The starting design, a 73-residue minibinder, lay against a DUF3577 domain-containing protein from Gammaproteobacteria, making contact mainly through its first strand and its helix.

Target sequence: MSKPTENTTTSSATAENNRYFNEYANGIGYLNSIREFGAEGKPERYAAQVSVIQGPADNVHYEYHDLVISSETVLGVVLEHREAIEAEDANVLIRFNMANPRAKAFIYKQGERAGELGAAIGGFLTRIHSMKINGELVYEDQRTFDDHEGTPQVANG

Starting binder: MLYRERKPFFWIRERVKGGEYVALFYDEGDYIVALLYYVDDDGNESPDIVIEFPPDYDPVDFVFSFDRYRKLL

Predicted structure:
Amino acid sequence: MSKPTENTTTSSATAENNRYFNEYANGIGYLNSIREFGAEGKPERYAAQVSVIQGPADNVHYEYHDLVISSETVLGVVLEHREAIEAEDANVLIRFNMANPRAKAFIYKQGERAGELGAAIGGFLTRIHSMKINGELVYEDQRTFDDHEGTPQVANG
Amino acid sequence: MLYRERKPFFWIRERVKGGEYVALFYDEGDYIVALLYYVDDDGNESPDIVIEFPPDYDPVDFVFSFDRYRKLL
Repeated sequence: MSKPTENTTTSSATAENNRYFNEYANGIGYLNSIREFGAEGKPERYAAQVSVIQGPADNVHYEYHDLVISSETVLGVVLEHREAIEAEDANVLIRFNMANPRAKAFIYKQGERAGELGAAIGGFLTRIHSMKINGELVYEDQRTFDDHEGTPQVANG
Repeated sequence: MLYRERKPFFWIRERVKGGEYVALFYDEGDYIVALLYYVDDDGNESPDIVIEFPPDYDPVDFVFSFDRYRKLL
């Protein structure tokens, strides 16, 4: 008569082998534009262009970010305010989280900077803590903890 | 060429005040073609800009470069 002493280890050894490593960042920046994109047979996706504020408050500089909107919560907020975000001269300020920053380099082919090397940060826009449009608070996330919604998880091949 | 009559395998749209920028991607086998244009709210369209890429180019990378290309229009 065999005696199974432990039945809690219906172990997901496969799940452990599918671990996903993520890097997280947060910041404050201006949300400048929204891009839609998609492929045949796949749902459309969105990306946000964010000019992230860095440096001392009386001498700031901006770092250009292109972030895929991977959280359904974030997407809902952005689409709700899309007309205001896309208005010319709109001032849209967000406090946000992102995941998996990745450096992107390019060469300007036209304009005043033609021939110059440019750079931007890619990644995933995972949370908007607050959004102000032209100085007015229009959205604030009431969650008290970070839940990394929209970041890559265990692969589900 | 009549690219717009073909179904693209990938697309990008960016809405701005007054109109929309569009990029459409077509697989030609030995290369990929991106067709870039602007259409205003009245339906008037810019001339197309045609860009060729290697056959293994990932059009998602164009999403990150889109601001640079749309300035050509």

The binder's strand paired backbone to backbone with the target's Glu36, Gly38 and Glu40, while its helix reached from the target's Arg35 across to Lys104, Phe106 and the loop holding Lys109 and Gln110. All structures here were computed, and every verdict on binding came from a prediction about the interface, with nothing measured.

The first candidate, F10E, was expected to hurt badly. The binder's Phe10, on the pairing strand, had rested against the target's Phe37, Gly38 and Ala39, and with glutamate no reliable complex emerged. A charge probably suited this nonpolar patch poorly.

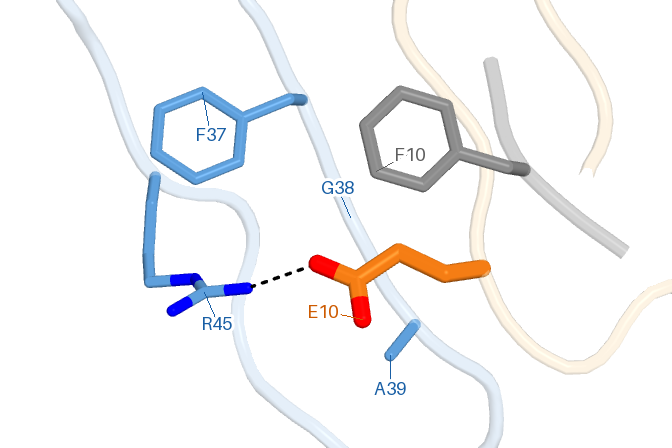
F10E beside the target's Phe37, Gly38 and Ala39, with the old side chain gray, the new one orange and target residues blue. Only one of the repeated predictions is pictured each time, with dashes for its possible hydrogen bonds; the text goes by what most predictions agree on, which may be fewer bonds.

E5L with R68E was expected to make little difference. The binder's loop position 5 had no consistent target contact either way. On the helix, Arg68 had touched the target's Phe106 and Tyr108, and glutamate kept only Tyr108, suggesting that the positive charge was dispensable.

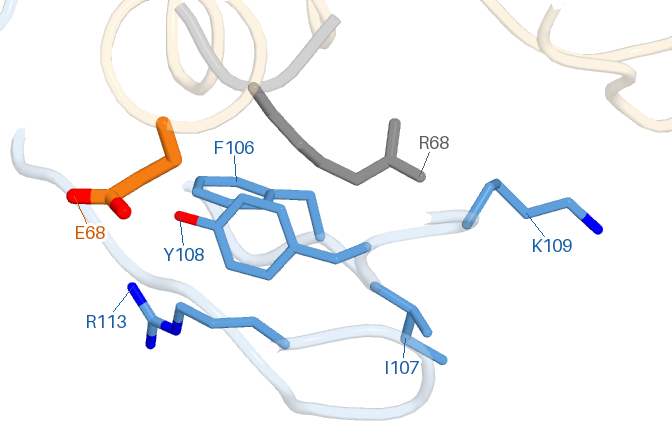
R68E near the target's Phe106 and Tyr108.

I12Y was expected to hurt. The binder's Ile12, on the pairing strand, had only grazed the target's Glu36 and Phe37, yet tyrosine left the binding mode uncertain. The larger ring may not have fitted there.

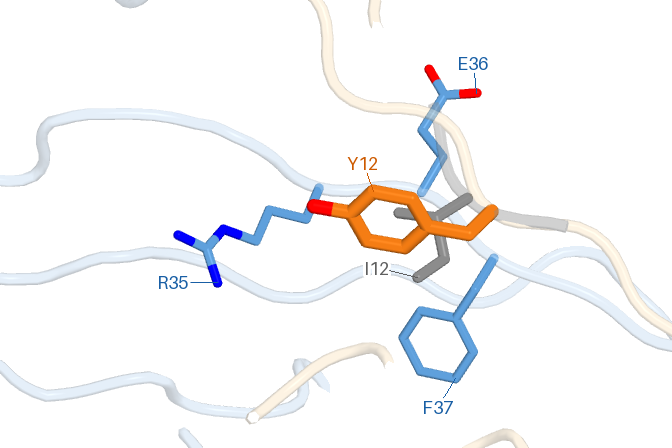
I12Y with the target's Arg35, Glu36 and Phe37.

For F9Y, the expectation was essentially no change. Either residue at this binder strand position formed a backbone hydrogen bond with the target's Glu40, which needs no particular side chain. Elsewhere, the binder's Arg15 lost touch with the target's Glu86.

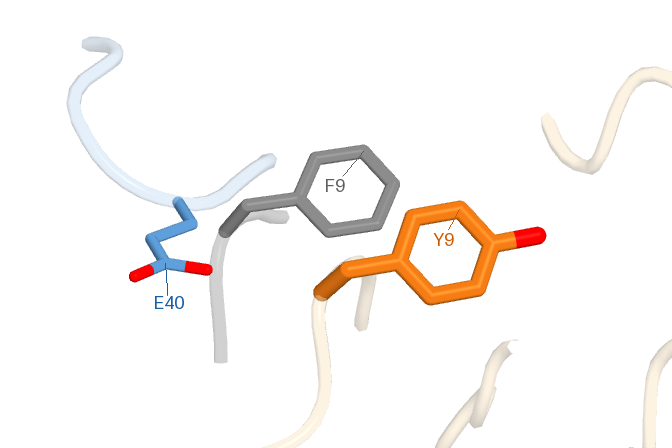
F9Y next to the target's Glu40.

W11Y was expected to help, and it became the best design so far. The binder's Trp11 had covered the target's Glu36, Phe37, Gly38 and Glu44. Tyrosine gave up Glu44 but kept the rest, including the backbone bond to Gly38, and added a hydrogen bond to Glu36. That new bond plausibly explained the gain.

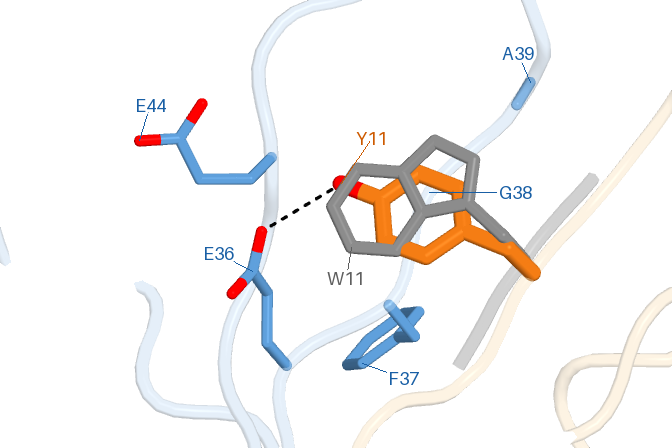
W11Y over the target's Glu36, Phe37, Gly38 and Glu44.

Y11T, made on that new design, was expected to hurt. Threonine preserved the backbone bond to the target's Gly38 but lost both the ring's packing and the hydrogen bond to Glu36. Its hydroxyl apparently sat on too short a side chain.

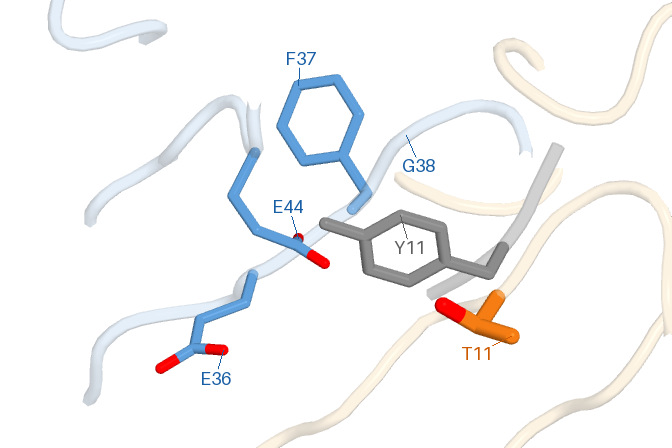
Y11T facing the target's Glu36, Phe37 and Gly38.

With Y11L, the substitution was expected to hurt severely. The model could no longer settle the binder on the target. Leucine is hydrophobic but has neither a flat face nor a hydroxyl, and a flat ring likely fitted best over the target's Gly38, which has no side chain.

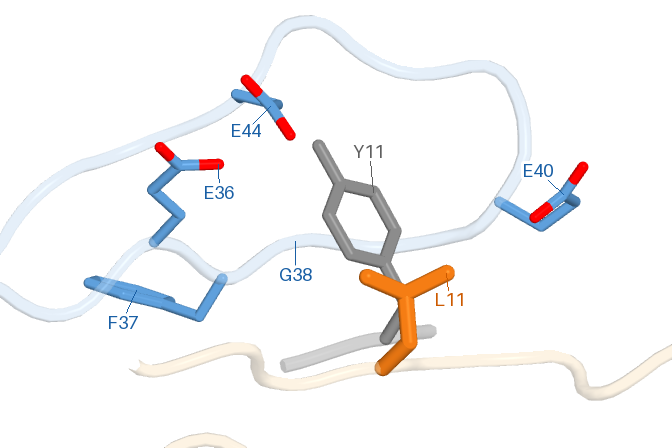
Y11L alongside the target's Glu36, Phe37 and Gly38.

Together, V63D and R68I were expected to hurt greatly. On the binder's helix, Val63 had contacted the target's Arg35 and Phe37, whereas aspartate hydrogen-bonded to the target's Tyr64. Ile68 lost arginine's hold on the target's Phe106 and Tyr108. The binder shifted, breaking its salt bridges to Arg35 and Lys104, and neither substitution could be blamed alone.

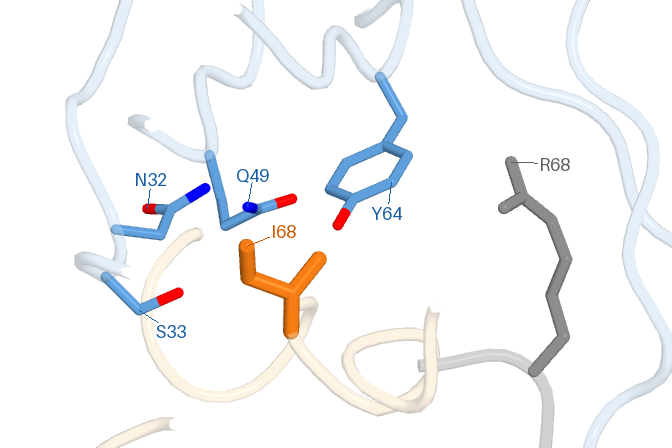
R68I near the target's Gln49 and Tyr64, with the old binder superimposed on the new pose.

The pair F9S and R68V was expected to hurt. The binder's Ser9 kept the backbone bond to the target's Glu40. Val68 still touched the target's Tyr108 but lost the hydrogen bond to it and the contact with Phe106, while the binder's Arg70 came near the like-charged target Arg35. Either substitution could have been responsible.

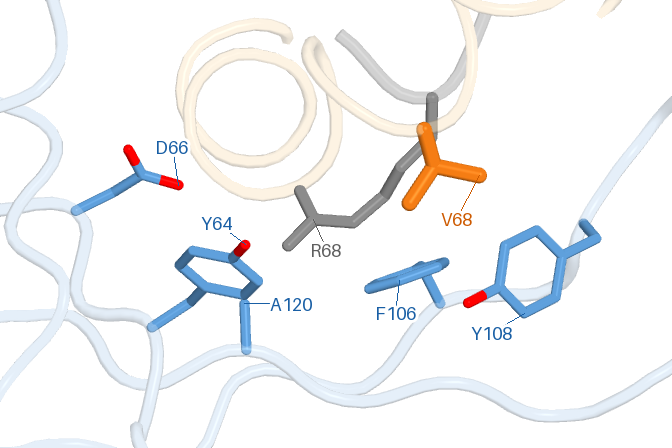
R68V with the target's Phe106 and Tyr108.

F64D was expected to hurt a great deal. From the helix, the binder's Phe64 had leaned on the target's Asp66, Val68 and Lys104, and aspartate yielded no dependable placement. It probably both removed hydrophobic cover and set one acid beside another.

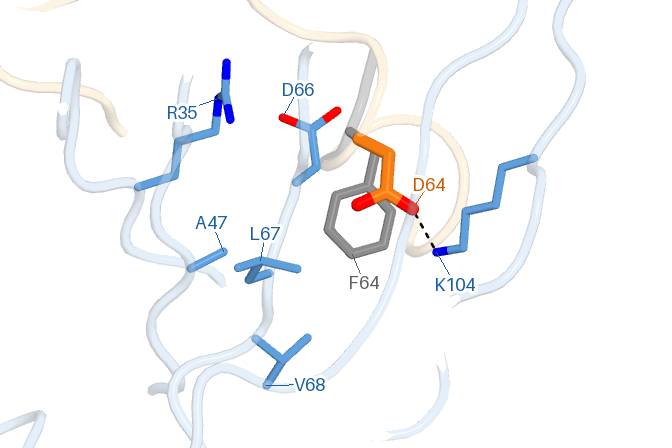
F64D among the target's Asp66, Val68 and Lys104.

The next candidate, Y69M, was expected to hurt. Tyr69, on the binder's helix, had lain against the target's Lys109 and hydrogen-bonded to its backbone. Methionine made no lasting contact, and a new touch between the binder's Ile12 and the target's Arg35 apparently did not compensate.

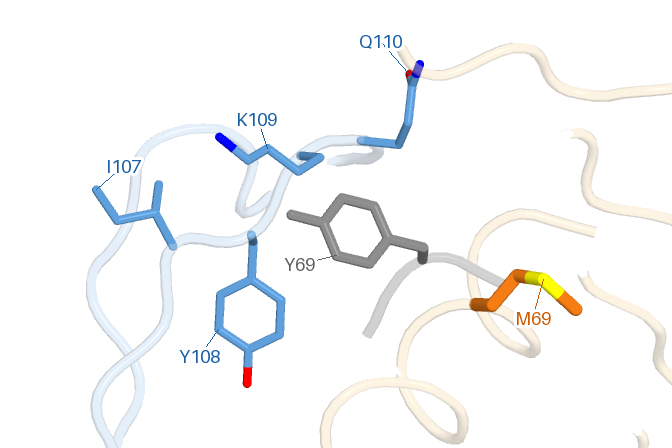
Y69M by the target's Tyr108, Lys109 and Gln110.

Combining V22L and L72Q was expected to help, and both were carried forward. Position 22, on the binder's second strand, stayed off the interface. On the helix, Leu72 had touched the target's Gln110 and Gly111, while glutamine stayed against Gln110 and hydrogen-bonded to its backbone. The binder's Ile49 also reached Gln110, though its Glu14 lost the salt bridge to the target's Arg35. An amide suits exposed loop backbone, but its share of the gain was never isolated.

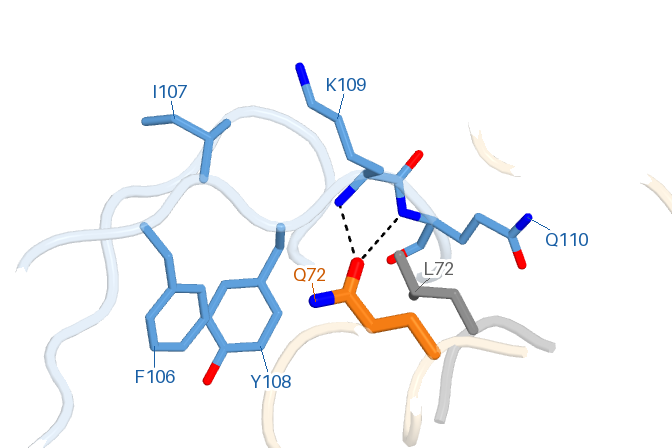
L72Q at the target's Lys109 and Gln110, with the old binder overlaid on the new pose.

F10P was expected to hurt heavily. The binder's ring against the target's Phe37, Gly38 and Ala39 was gone, and no trustworthy complex formed in the model. Proline may also have distorted the pairing strand.

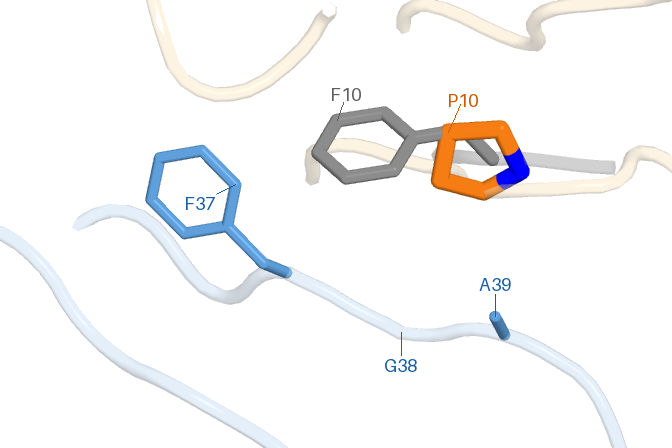
F10P opposite the target's Phe37, Gly38 and Ala39.

F10K plus E14N was expected to hurt sharply. Besides removing that same ring, it replaced the binder's Glu14, which had hydrogen-bonded to the target's Ser33 and touched Arg35. The binder's position became uncertain. Losing Phe10 might have sufficed, given the earlier candidates, so the effect of Asn14 stayed unknown.

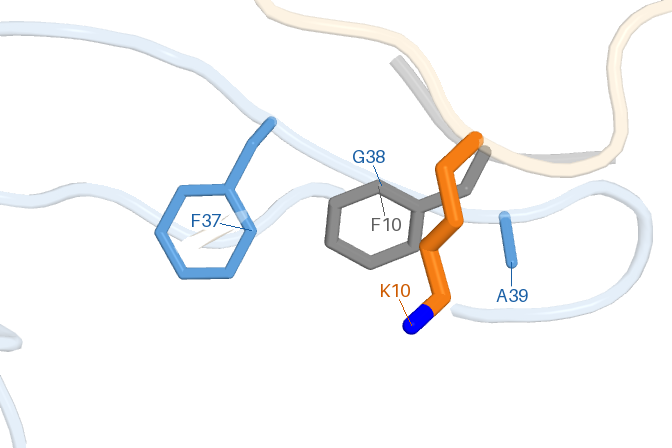
F10K against the target's Phe37, Gly38 and Ala39.

K17F was expected neither to help nor to hurt much. This binder loop residue traded a salt bridge with the target's Glu88 for simple contact with it, and the binder's Asp48 gained a hydrogen bond to the target's Gln110. The charge pair seemed optional.

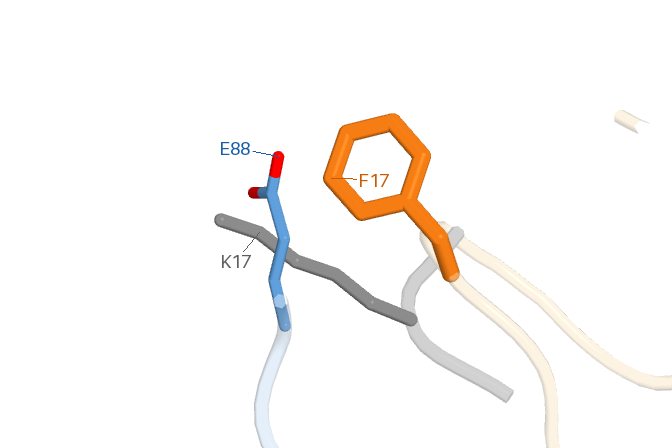
K17F beside the target's Glu88.

D61Q was expected to leave things about level. The salt bridge from the binder's helix to the target's Lys104 became a hydrogen bond, so a neutral polar partner seemed adequate.

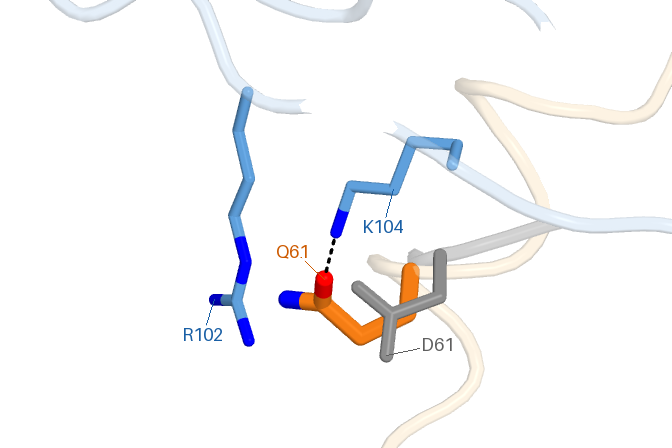
D61Q near the target's Arg102 and Lys104.

S65A was expected to help greatly and became the best design so far. Ser65, on the binder's helix, had touched the target's Phe106, while alanine only brushed Asp66, Lys104, Phe106 and Ala120. Around it, the binder's Phe64 reached the target's Phe124, its Phe66 formed a backbone hydrogen bond to the target's Asp66, and its Glu14 regained the Arg35 salt bridge, although some other helix contacts lapsed. Alanine favors helices and has no hydroxyl to bury, which may have let the helix seat better.

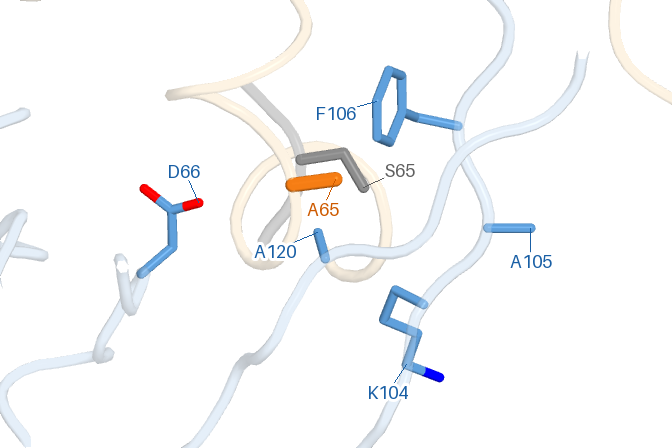
S65A amid the target's Asp66, Lys104, Phe106 and Ala120.

Q72H was expected to hurt substantially. By then the binder's Gln72 was hydrogen-bonding with the target's Ile107, Lys109 and Gln110 and touching Tyr108. Histidine merely touched Gln110, and the binder's Ile49 came away from that loop. The rigid ring probably could not match the flexible amide's reach.

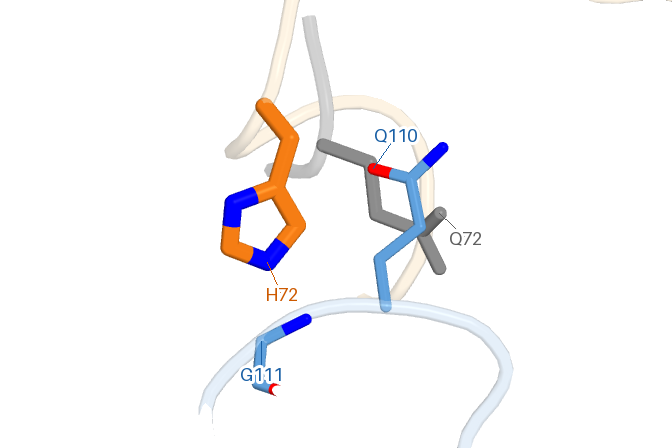
Q72H by the target's Gln110 and Gly111, with the old binder superimposed on the new pose.

Y11L, tried again on the updated design, was expected to hurt badly. This time the binder stayed placed, with leucine keeping the backbone bond to the target's Gly38 but losing tyrosine's packing and its bond to Glu36. The binder's Tyr69 also lost contact with the target's Ile107. Strand pairing alone apparently could not replace the ring.

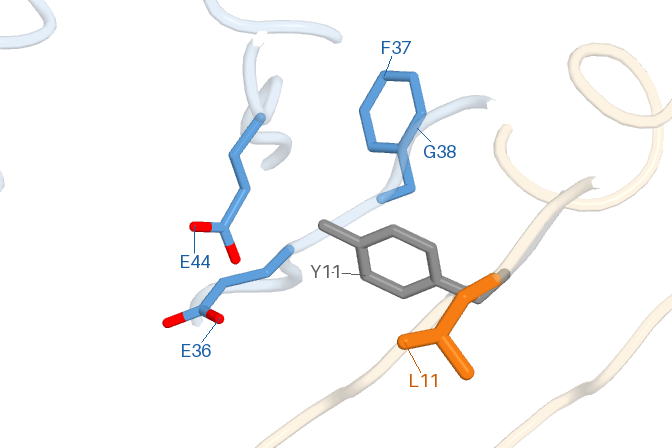
Y11L across from the target's Glu36, Phe37 and Gly38.

The best design overall carried W11Y, V22L, S65A and L72Q. It had a confidently modelled interface and was predicted to bind far better than the start.

Final binder: MLYRERKPFFYIRERVKGGEYLALFYDEGDYIVALLYYVDDDGNESPDIVIEFPPDYDPVDFVFAFDRYRKQL

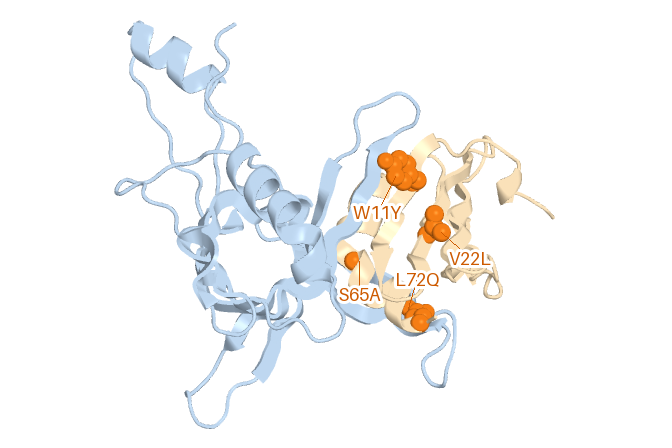
The whole final complex, with the target pale blue, the binder pale orange and side chains changed from the start as orange spheres.

For this target, the predictions favored a binder strand paired along Glu36 to Glu40, carrying phenylalanine at position 10 against the target's Phe37 and Ala39, and tyrosine at 11 to cover Gly38 and bond with Glu36. On the binder's helix, they favored phenylalanine at 64 over the target's Val68 and Phe124, a small nonpolar alanine at 65, and tyrosine at 69 with glutamine at 72 to hydrogen-bond to the backbone from the target's Ile107 to Gln110. Binder positions 17 and 61 tolerated losing their charges.

The predictions argued against acids at binder positions 10 and 64, proline at 10, leucine or threonine at 11, a bulky tyrosine at 12, methionine at 69 and histidine at 72.